# Designing a minibinder for a DUF7793 protein

The target is a DUF7793 domain-containing protein from Candidatus Amesbacteria.

Target sequence: MPNQVFLGEDGFIHNIVQGDQDATAAQYIHDQTVKLASQLSVSNRPIKILSDLTDIGKVDSNARRIASNIIQETEVNKVAIFGGNRLMRHMVNLVIKATGKTDRVRYFDAFDQAISWLKS

Starting binder: NDELEELFEFFREFFLELIKDGNLDEAERLLDAIEEMLDEEKDKNKDDDDDDDEDLIDFLRDFEREMRRRLERLRRRQ

Structure prediction before any mutation:
């Protein structure tokens, strides 16, 4: 299974997104993220997510729709996204701006910037 | 080009679902974000991988113009 979702020692939910993404792959990330977010919520811990797109492949329209729904429906504290190609950067930034969630979801050029923002 | 076609399909579906659900403010924000991106890309048109970027820019330009007209008509009916 190429995608990895885990709660790190840093307290953040990590999504490592690898290879081509279809509805099944995106749904897996969604379901695992919701499960971990519930665990944090029960423990009164902030829900902070780091999505690593460094090795992401092609993303079909169904996977993009699932990802955009997560952005719209999730009651997370912060989501930091980094990596990916230029088309992915454009898509993600457009969706973030459309949803009005620029304070809670952001795209970064590098891991260190993403981590620094999540800690702030 | 398969990645570009999937992205074009996504933007069409994303916008039309916003309209269908009555989320006209979100739909307008998407169009505004696209317009801002297009303005930024005018200054960078020859910097990098110009095949995929130019196809995306062409699609988004036509898409933004058509969808903004549609959104304006919908707002006048409400």
């Amino acid at each position: 299974m190429p995608n990895q979702v885990f709660l790190g020692e840093d307290g953040f939910i990590h999504n490592i997104v690898q290879g081509d993404q279809d509805a099944t792959a995106a749904q897996y990330i969604h379901d695992q993220t919701v499960k971990l977010a519930s665990q944090l919520s029960v423990s009164n811990r902030p829900i902070k997510i780091l999505s690593d797109l460094t090795d992401i492949g092609k993303v079909d329209s169904n996977a993009r729709r699932i990802a955009s729904n997560i952005i719209q429906e999730t009651e997370v504290n912060k989501v930091a996204i980094f990596g990916g190609n230029r088309l992915m950067r454009h898509m993600v930034n457009l969706v973030i701006k459309a949803t009005g969630k620029t304070d809670r979801v952001r795209y970064f050029d590098a891991f260190d910037q993403a981590i620094s923002w999540l800690k702030s | 080009n398969d990645e570009l076609e999937e992205l074009f399909e996504f933007f069409r579906e994303f916008f039309l679902e916003l309209i269908k659900d009555g989320n006209l403010d979100e739909a307008e924000r998407l169009l505004d974000a696209i317009e801002e991106m297009l303005d930024e890309e005018k200054d960078k048109n020859k910097d990098d991988d110009d095949d995929d970027d130019e196809d995306l820019i062409d699609f988004l330009r036509d898409f933004e113009r058509e969808m903004r007209r549609r959104l304006e008509r919908l707002r006048r009916r409400q």

All structures and binding effects here are computed predictions, not measurements.

1. Suppose Leu7Ile/Glu36Met were introduced into the binder. What would happen to its binding? Leu7, in helix 1, rests against the target's Arg64, Leu87 and Met91, while Glu36, in helix 2, forms a salt bridge with target Lys97. Binding is predicted to weaken, so the starting design remains the reference, the best so far. Ile7 no longer reaches Arg64, and uncharged Met36 finds no steady partner. Either loss could be responsible.

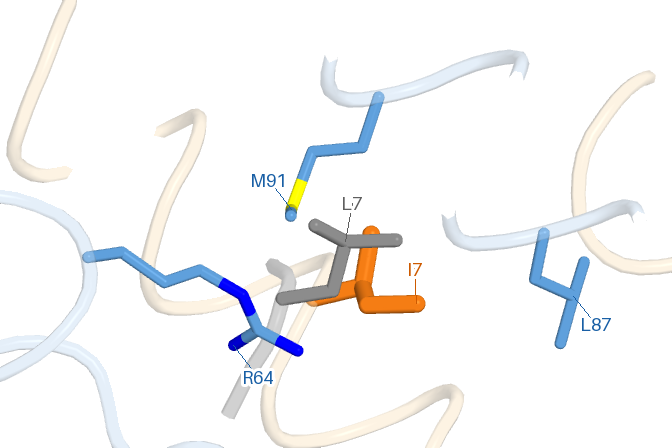
Leu7Ile beside target Arg64, Leu87 and Met91, with the old side chain in gray, the new one in orange and the target's residues in blue. Throughout, dashed lines are the polar contacts of just the one model drawn; some don't hold up in repeat predictions, and the text doesn't count them.

2. Would Leu30Lys/Glu36Arg hurt the binder's grip? Both sit in helix 2, Leu30 against the target's Leu94 and Ala98, and Glu36 paired with its Lys97. Yes, predicted binding falls sharply, and no reliable bound structure emerges. Lys30 would bring a charge to a hydrophobic patch and Arg36 would face another positive residue, both plausible penalties.

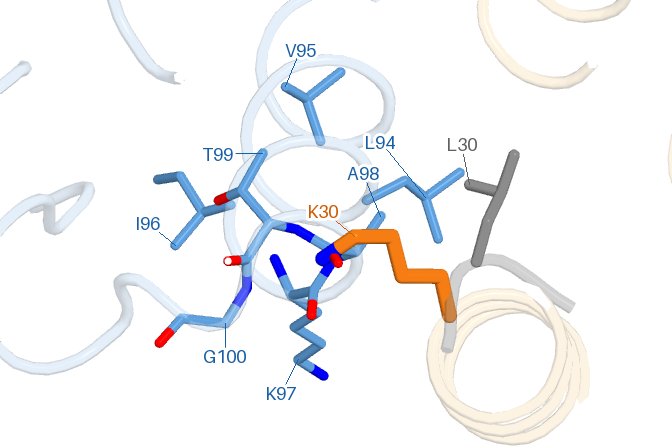
Leu30Lys laid onto the reference pose, near target Leu94, Lys97 and Ala98.

3. Could Phe14Tyr/Ala33Lys weaken the interaction? Phe14, in helix 1, touches the target's Val95, and Ala33, in helix 2, lies against its Lys97. Yes, it likely weakens it greatly, leaving the binder's placement uncertain. Tyrosine's hydroxyl may be unwelcome beside a nonpolar valine, or the long, positive Lys33 may crowd and repel Lys97.

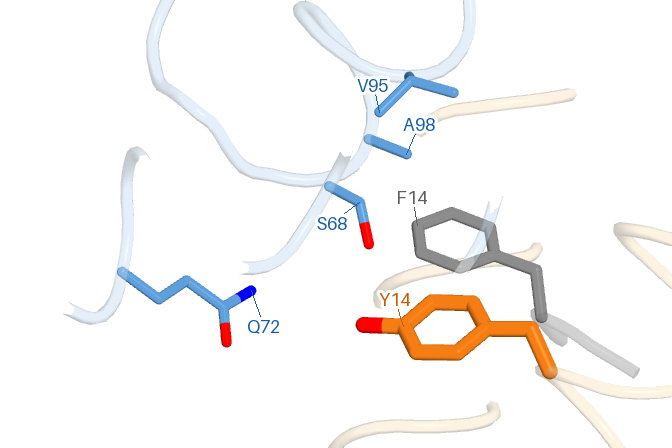
Phe14Tyr with target Ser68, Gln72, Val95 and Ala98.

4. What would happen with Phe10Asn/Met37Ile? Phe10, in helix 1, nestles among the target's Arg64, Met91 and Val95, while Met37, in helix 2, covers its His90 and Leu94. Binding would probably be far weaker, and the complex cannot be modelled with confidence. Trading a large hydrophobic ring for a small polar amide is the more obvious suspect, though this step cannot clear Ile37.

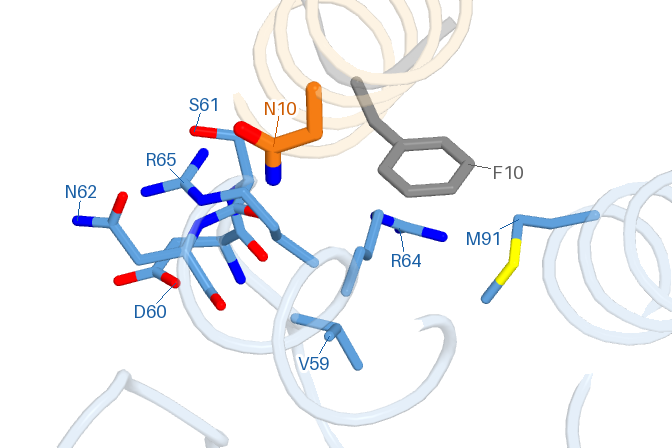
Phe10Asn laid onto the reference pose, near target Ser61, Arg64 and Met91.

5. Would Glu6Leu/Glu13Ile loosen the binder's hold? In helix 1, Glu6 touches the target's Asp60 and hydrogen bonds to the backbone of its Ser61, which Glu13 only grazes. Yes, a large loss is predicted. Leu6 lies against target Leu87 instead, and Ile13 makes no lasting contact. The missing hydrogen bond may matter, as may removing negative charge opposite an arginine-rich surface.

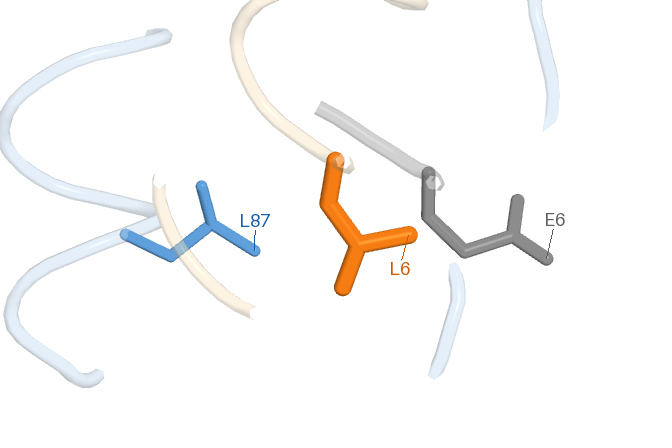
Glu6Leu beside target Leu87, with the old binder laid onto the new pose.

6. Could Asp2Asn/Glu13Lys weaken binding? These helix 1 residues only brush the target, Asp2 at Lys58 and Glu13 at Ser61. Unlikely; predicted binding stays similar, and the reference is kept. Asn2 loses its faint contact, while Lys13 still skims Ser61. Position 13 tolerates even a reversed charge, which points toward Glu6Leu as the costlier change in step 5.

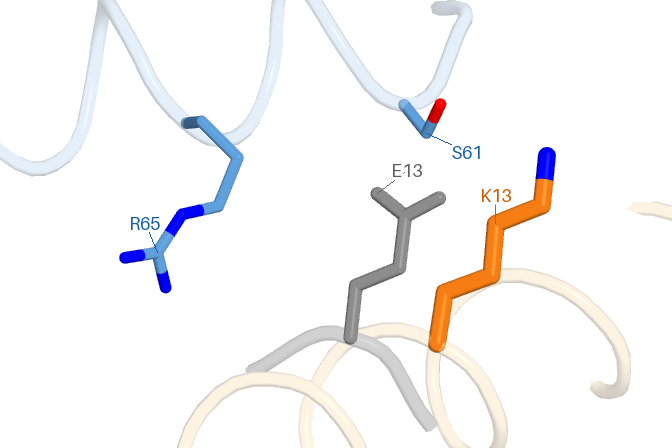
Glu13Lys with target Ser61 and Arg65.

7. Suppose the binder carried Leu7Phe/Ile34Phe. How would it fare? Leu7 meets the target's Arg64, Leu87 and Met91, and Ile34, in helix 2, meets its Leu94. Binding would likely improve, and this variant becomes the reference. Phe7 spreads across target Leu87, His90, Met91 and Leu94, while Phe34 stays on Leu94. The binder's Leu4 and Phe11 lose their packing, but its Glu13 now hydrogen bonds to target Ser61 and its Glu17 pairs with target Arg64. The larger rings may cover the hydrophobic surface better, though neither can be credited alone.

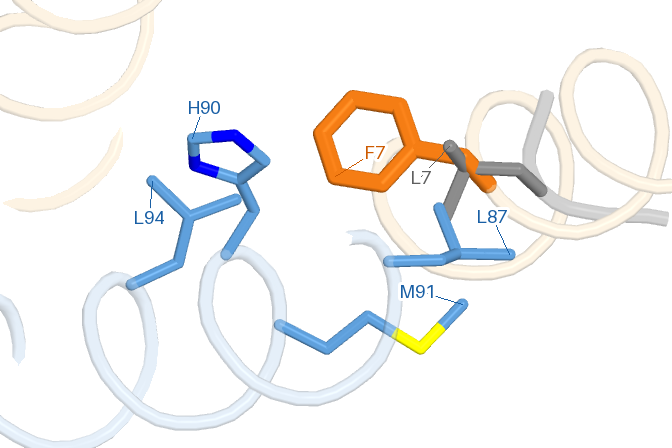
Leu7Phe with target Leu87, His90, Met91 and Leu94, the old binder laid onto the new pose.

8. Would Glu13Tyr/Glu17Asp hurt the grip? Glu13 hydrogen bonds to the target's Ser61, and Glu17, a turn further along helix 1, forms salt bridges with its Arg64 and Arg65. No, binding is expected to hold steady, and the reference stands. Tyr13 makes only glancing contact with Ser61, but the shorter Asp17 still reaches both arginines. The hydrogen bond appears dispensable.

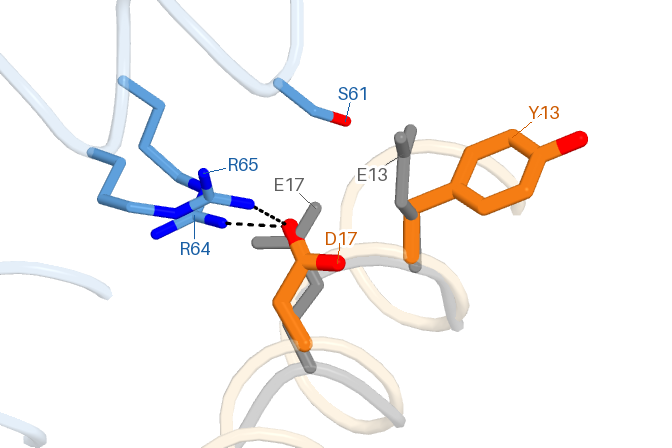
Glu13Tyr/Glu17Asp with target Ser61, Arg64 and Arg65.

9. Could Leu30Asn/Ala33Gln weaken the interaction? Leu30 sits against the target's Leu94, and Ala33 against its Lys97. Yes, it likely weakens it severely, and no dependable pose is found. As in steps 2 and 3, a polar residue at 30 or a larger one at 33 accompanies a collapse. This face of helix 2 probably needs a close, nonpolar fit.

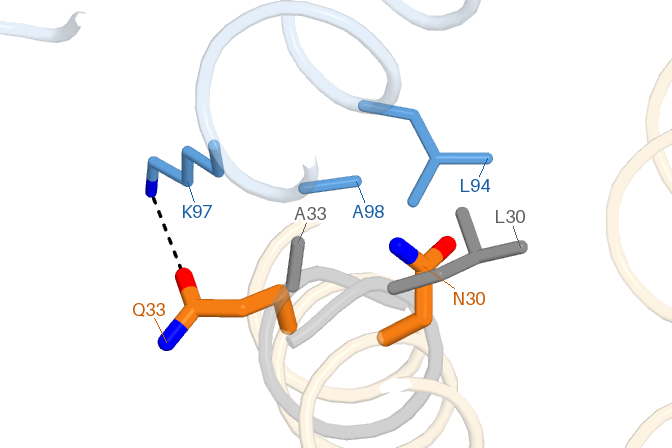
Leu30Asn/Ala33Gln with target Leu94, Lys97 and Ala98.

10. What would Phe10Val/Lys44Gln do to binding? Phe10 now contacts the target's Arg64, Met91, Leu94 and Val95, while Lys44, late in helix 2, sits near the like charge of target Arg89. Predicted binding drops steeply, with no trustworthy arrangement of the two proteins. Valine is hydrophobic but much smaller than phenylalanine, so together with step 4 this suggests position 10 needs bulk. Gln44 could also share the blame.

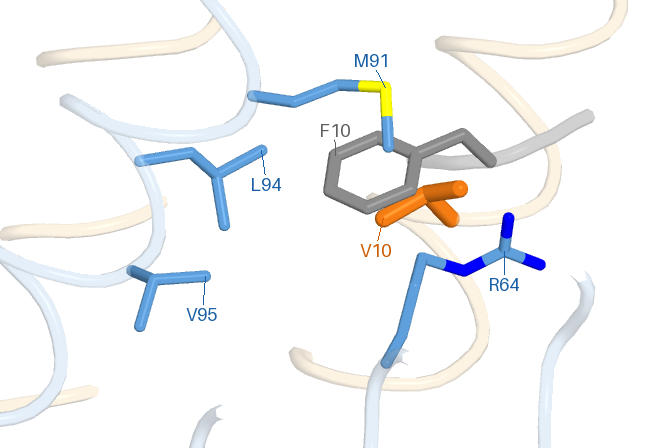
Phe10Val with target Arg64, Met91, Leu94 and Val95.

11. Would Glu17Leu/Arg29Thr harm binding? Glu17 pairs with the target's Arg64 and Arg65. Arg29, in helix 2, hydrogen bonds to the backbone of target Ala98 and lies along it and Gly100. Yes, the modelled loss is large. Leu17 has no steady partner, and the binder's Glu13 switches from Ser61 to Arg64. Thr29 still touches Ala98 but loses the hydrogen bond and Gly100, probably being too short to reach across the end of the target helix.

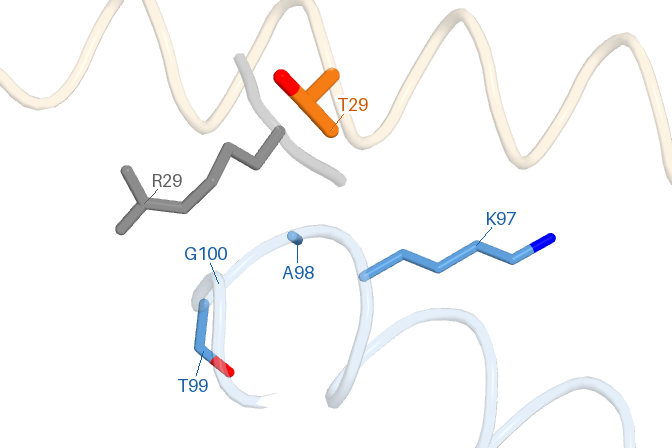
Arg29Thr with target Lys97, Ala98, Thr99 and Gly100.

12. Could Phe14Leu/Leu18Phe weaken the hold? Phe14 presses on the target's Arg64, Val95 and Ala98, while Leu18, also in helix 1, has no regular contact. Yes, it likely weakens it. Phe18 reaches Ala98, but Leu14 merely brushes target Ser68, Gln72 and Val95. The binder's Glu13 also lets go of Ser61, and its Glu17 of Arg64. A ring at 18 apparently cannot replace the one at 14.

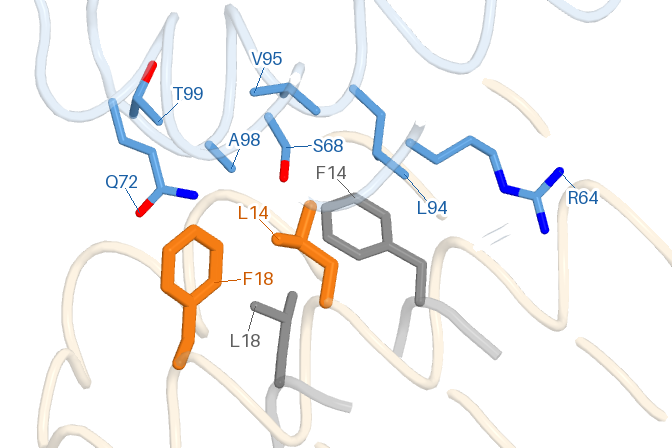
Phe14Leu/Leu18Phe with target Arg64, Ser68, Gln72, Val95 and Ala98.

13. Suppose Glu17Gly/Glu26Ala were introduced. What would follow? Glu17 bridges the target's Arg64 and Arg65, and Glu26, in helix 2, lightly touches its Gln72, Ala98 and Thr99. Probably little change in binding, so the reference stays. Gly17 contacts nothing steadily, and Ala26 just grazes Ala98. The salt bridges seem optional, perhaps because water competes for such charges. That shifts suspicion in step 11 toward Arg29Thr, although leucine at 17 might carry its own cost.

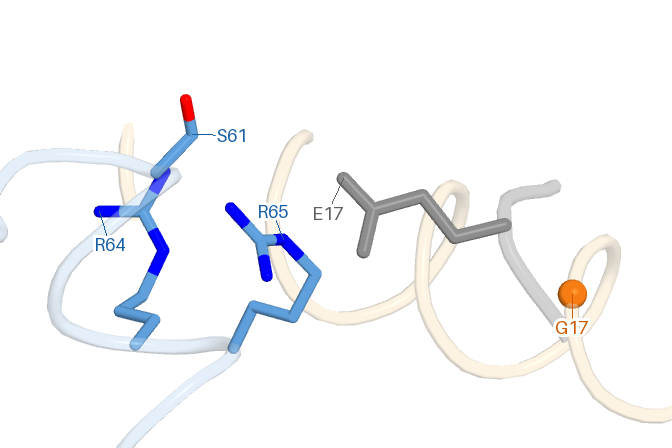
Glu17Gly with target Ser61, Arg64 and Arg65.

14. Would Leu30Ile/Met37Val hurt the binder's grip? Leu30 touches the target's Leu94, and Met37 its His90. No, it is predicted to improve it, and this variant becomes the reference. Ile30 reaches both Leu94 and Ala98, while Val37 stays against His90. The binder's Phe11 and Phe14 also settle onto Leu94, though its Glu41 loses a hydrogen bond to His90. These branched, nonpolar side chains may let the helices seat more snugly, but their separate effects are unknown.

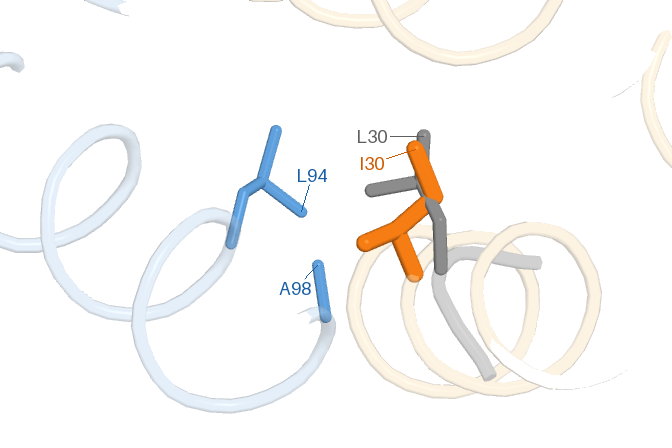
Leu30Ile with target Leu94 and Ala98.

15. Could Leu18Phe/Lys44His weaken the interaction? Leu18 makes no steady contact, and Lys44 now lies near the target's positive Arg86. Yes, predicted binding is far weaker. His44 rests on Arg86 and hydrogen bonds to it, which looks favorable in isolation, while Phe18 finds no partner. However, the binder's Phe14 and Glu17 lose target Arg64, and its Glu13 loses the hydrogen bond to Ser61. The new contact may come at the expense of the fit elsewhere.

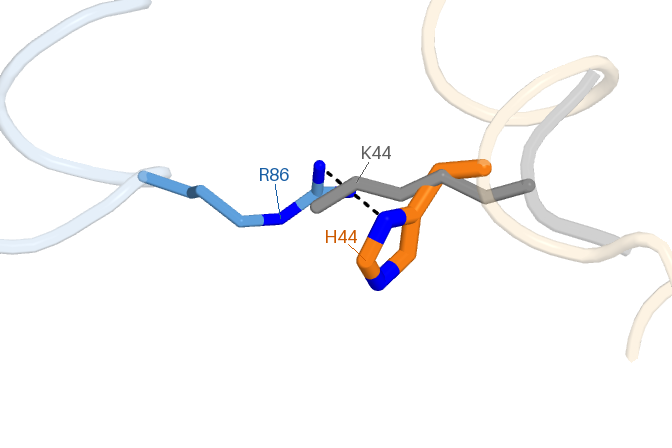
Lys44His beside target Arg86, with the old binder laid onto the new pose.

16. How would binding respond to Phe14Leu/Lys44His? Phe14 spans the target's Arg64, Leu94, Val95 and Ala98, and Lys44 neighbors its Arg86. It would probably weaken greatly. Leu14 only skims Leu94. His44 again bonds to Arg86, while the binder's Glu3 loses its salt bridge to that arginine and its hydrogen bond to the backbone of target Leu87. Both the smaller residue at 14 and His44 may contribute. Every variant replacing Lys44 fares badly, which the local contacts do not explain, though none changes it alone.

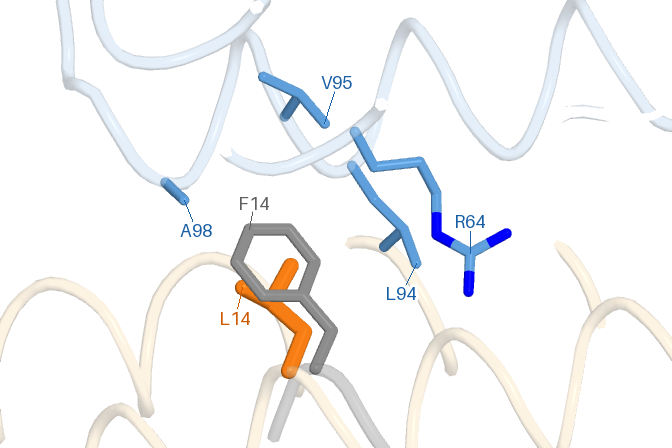
Phe14Leu with target Arg64, Leu94, Val95 and Ala98.

The best design overall comes from step 14 and carries Leu7Phe/Leu30Ile/Ile34Phe/Met37Val. It is predicted to bind far better than the starting binder, with a confidently modelled interface.

Final binder: NDELEEFFEFFREFFLELIKDGNLDEAERILDAFEEVLDEEKDKNKDDDDDDDEDLIDFLRDFEREMRRRLERLRRRQ

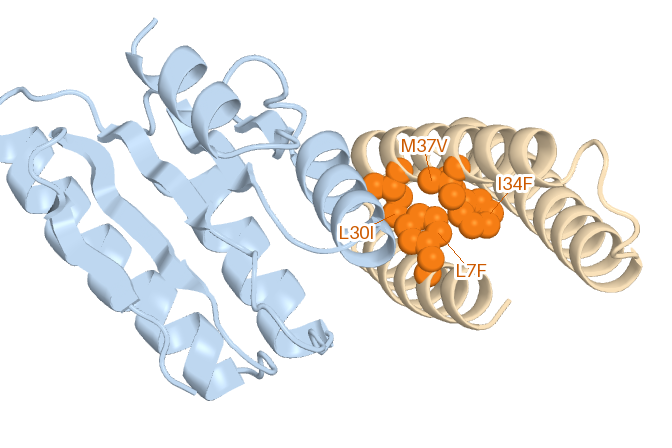
The whole final complex, with the target in pale blue, the binder in pale orange and the side chains that differ from the start as orange spheres.

The predictions favor a binder that covers the target's hydrophobic stretch of Leu87, Met91, Leu94, Val95 and Ala98. Helix 1 does this with phenylalanines at 7, 10 and 14, supported by Phe11. Helix 2 suits compact nonpolar residues: Ile30 against target Leu94 and Ala98, Ala33 against Lys97, and Val37 against His90. Phe34 arrives with Phe7, but has no clear target contact in the final model.

Around that core, the predictions favor keeping the binder's Glu6 and the long Arg29, which hydrogen bonds to the target backbone at Lys97 and Ala98. Binder Glu3, Glu40 and Glu41 complement target Arg86 and Arg89, though their value is untested. Binder positions 2, 13, 17 and 26 appear more forgiving.

The changes to avoid, on these predictions, are smaller or more polar residues at 10 and 14, polar ones at 30, and long ones at 33. Replacing Glu36 or Lys44 also looks risky. Because the changes all come in pairs, each preference for a single position remains an inference.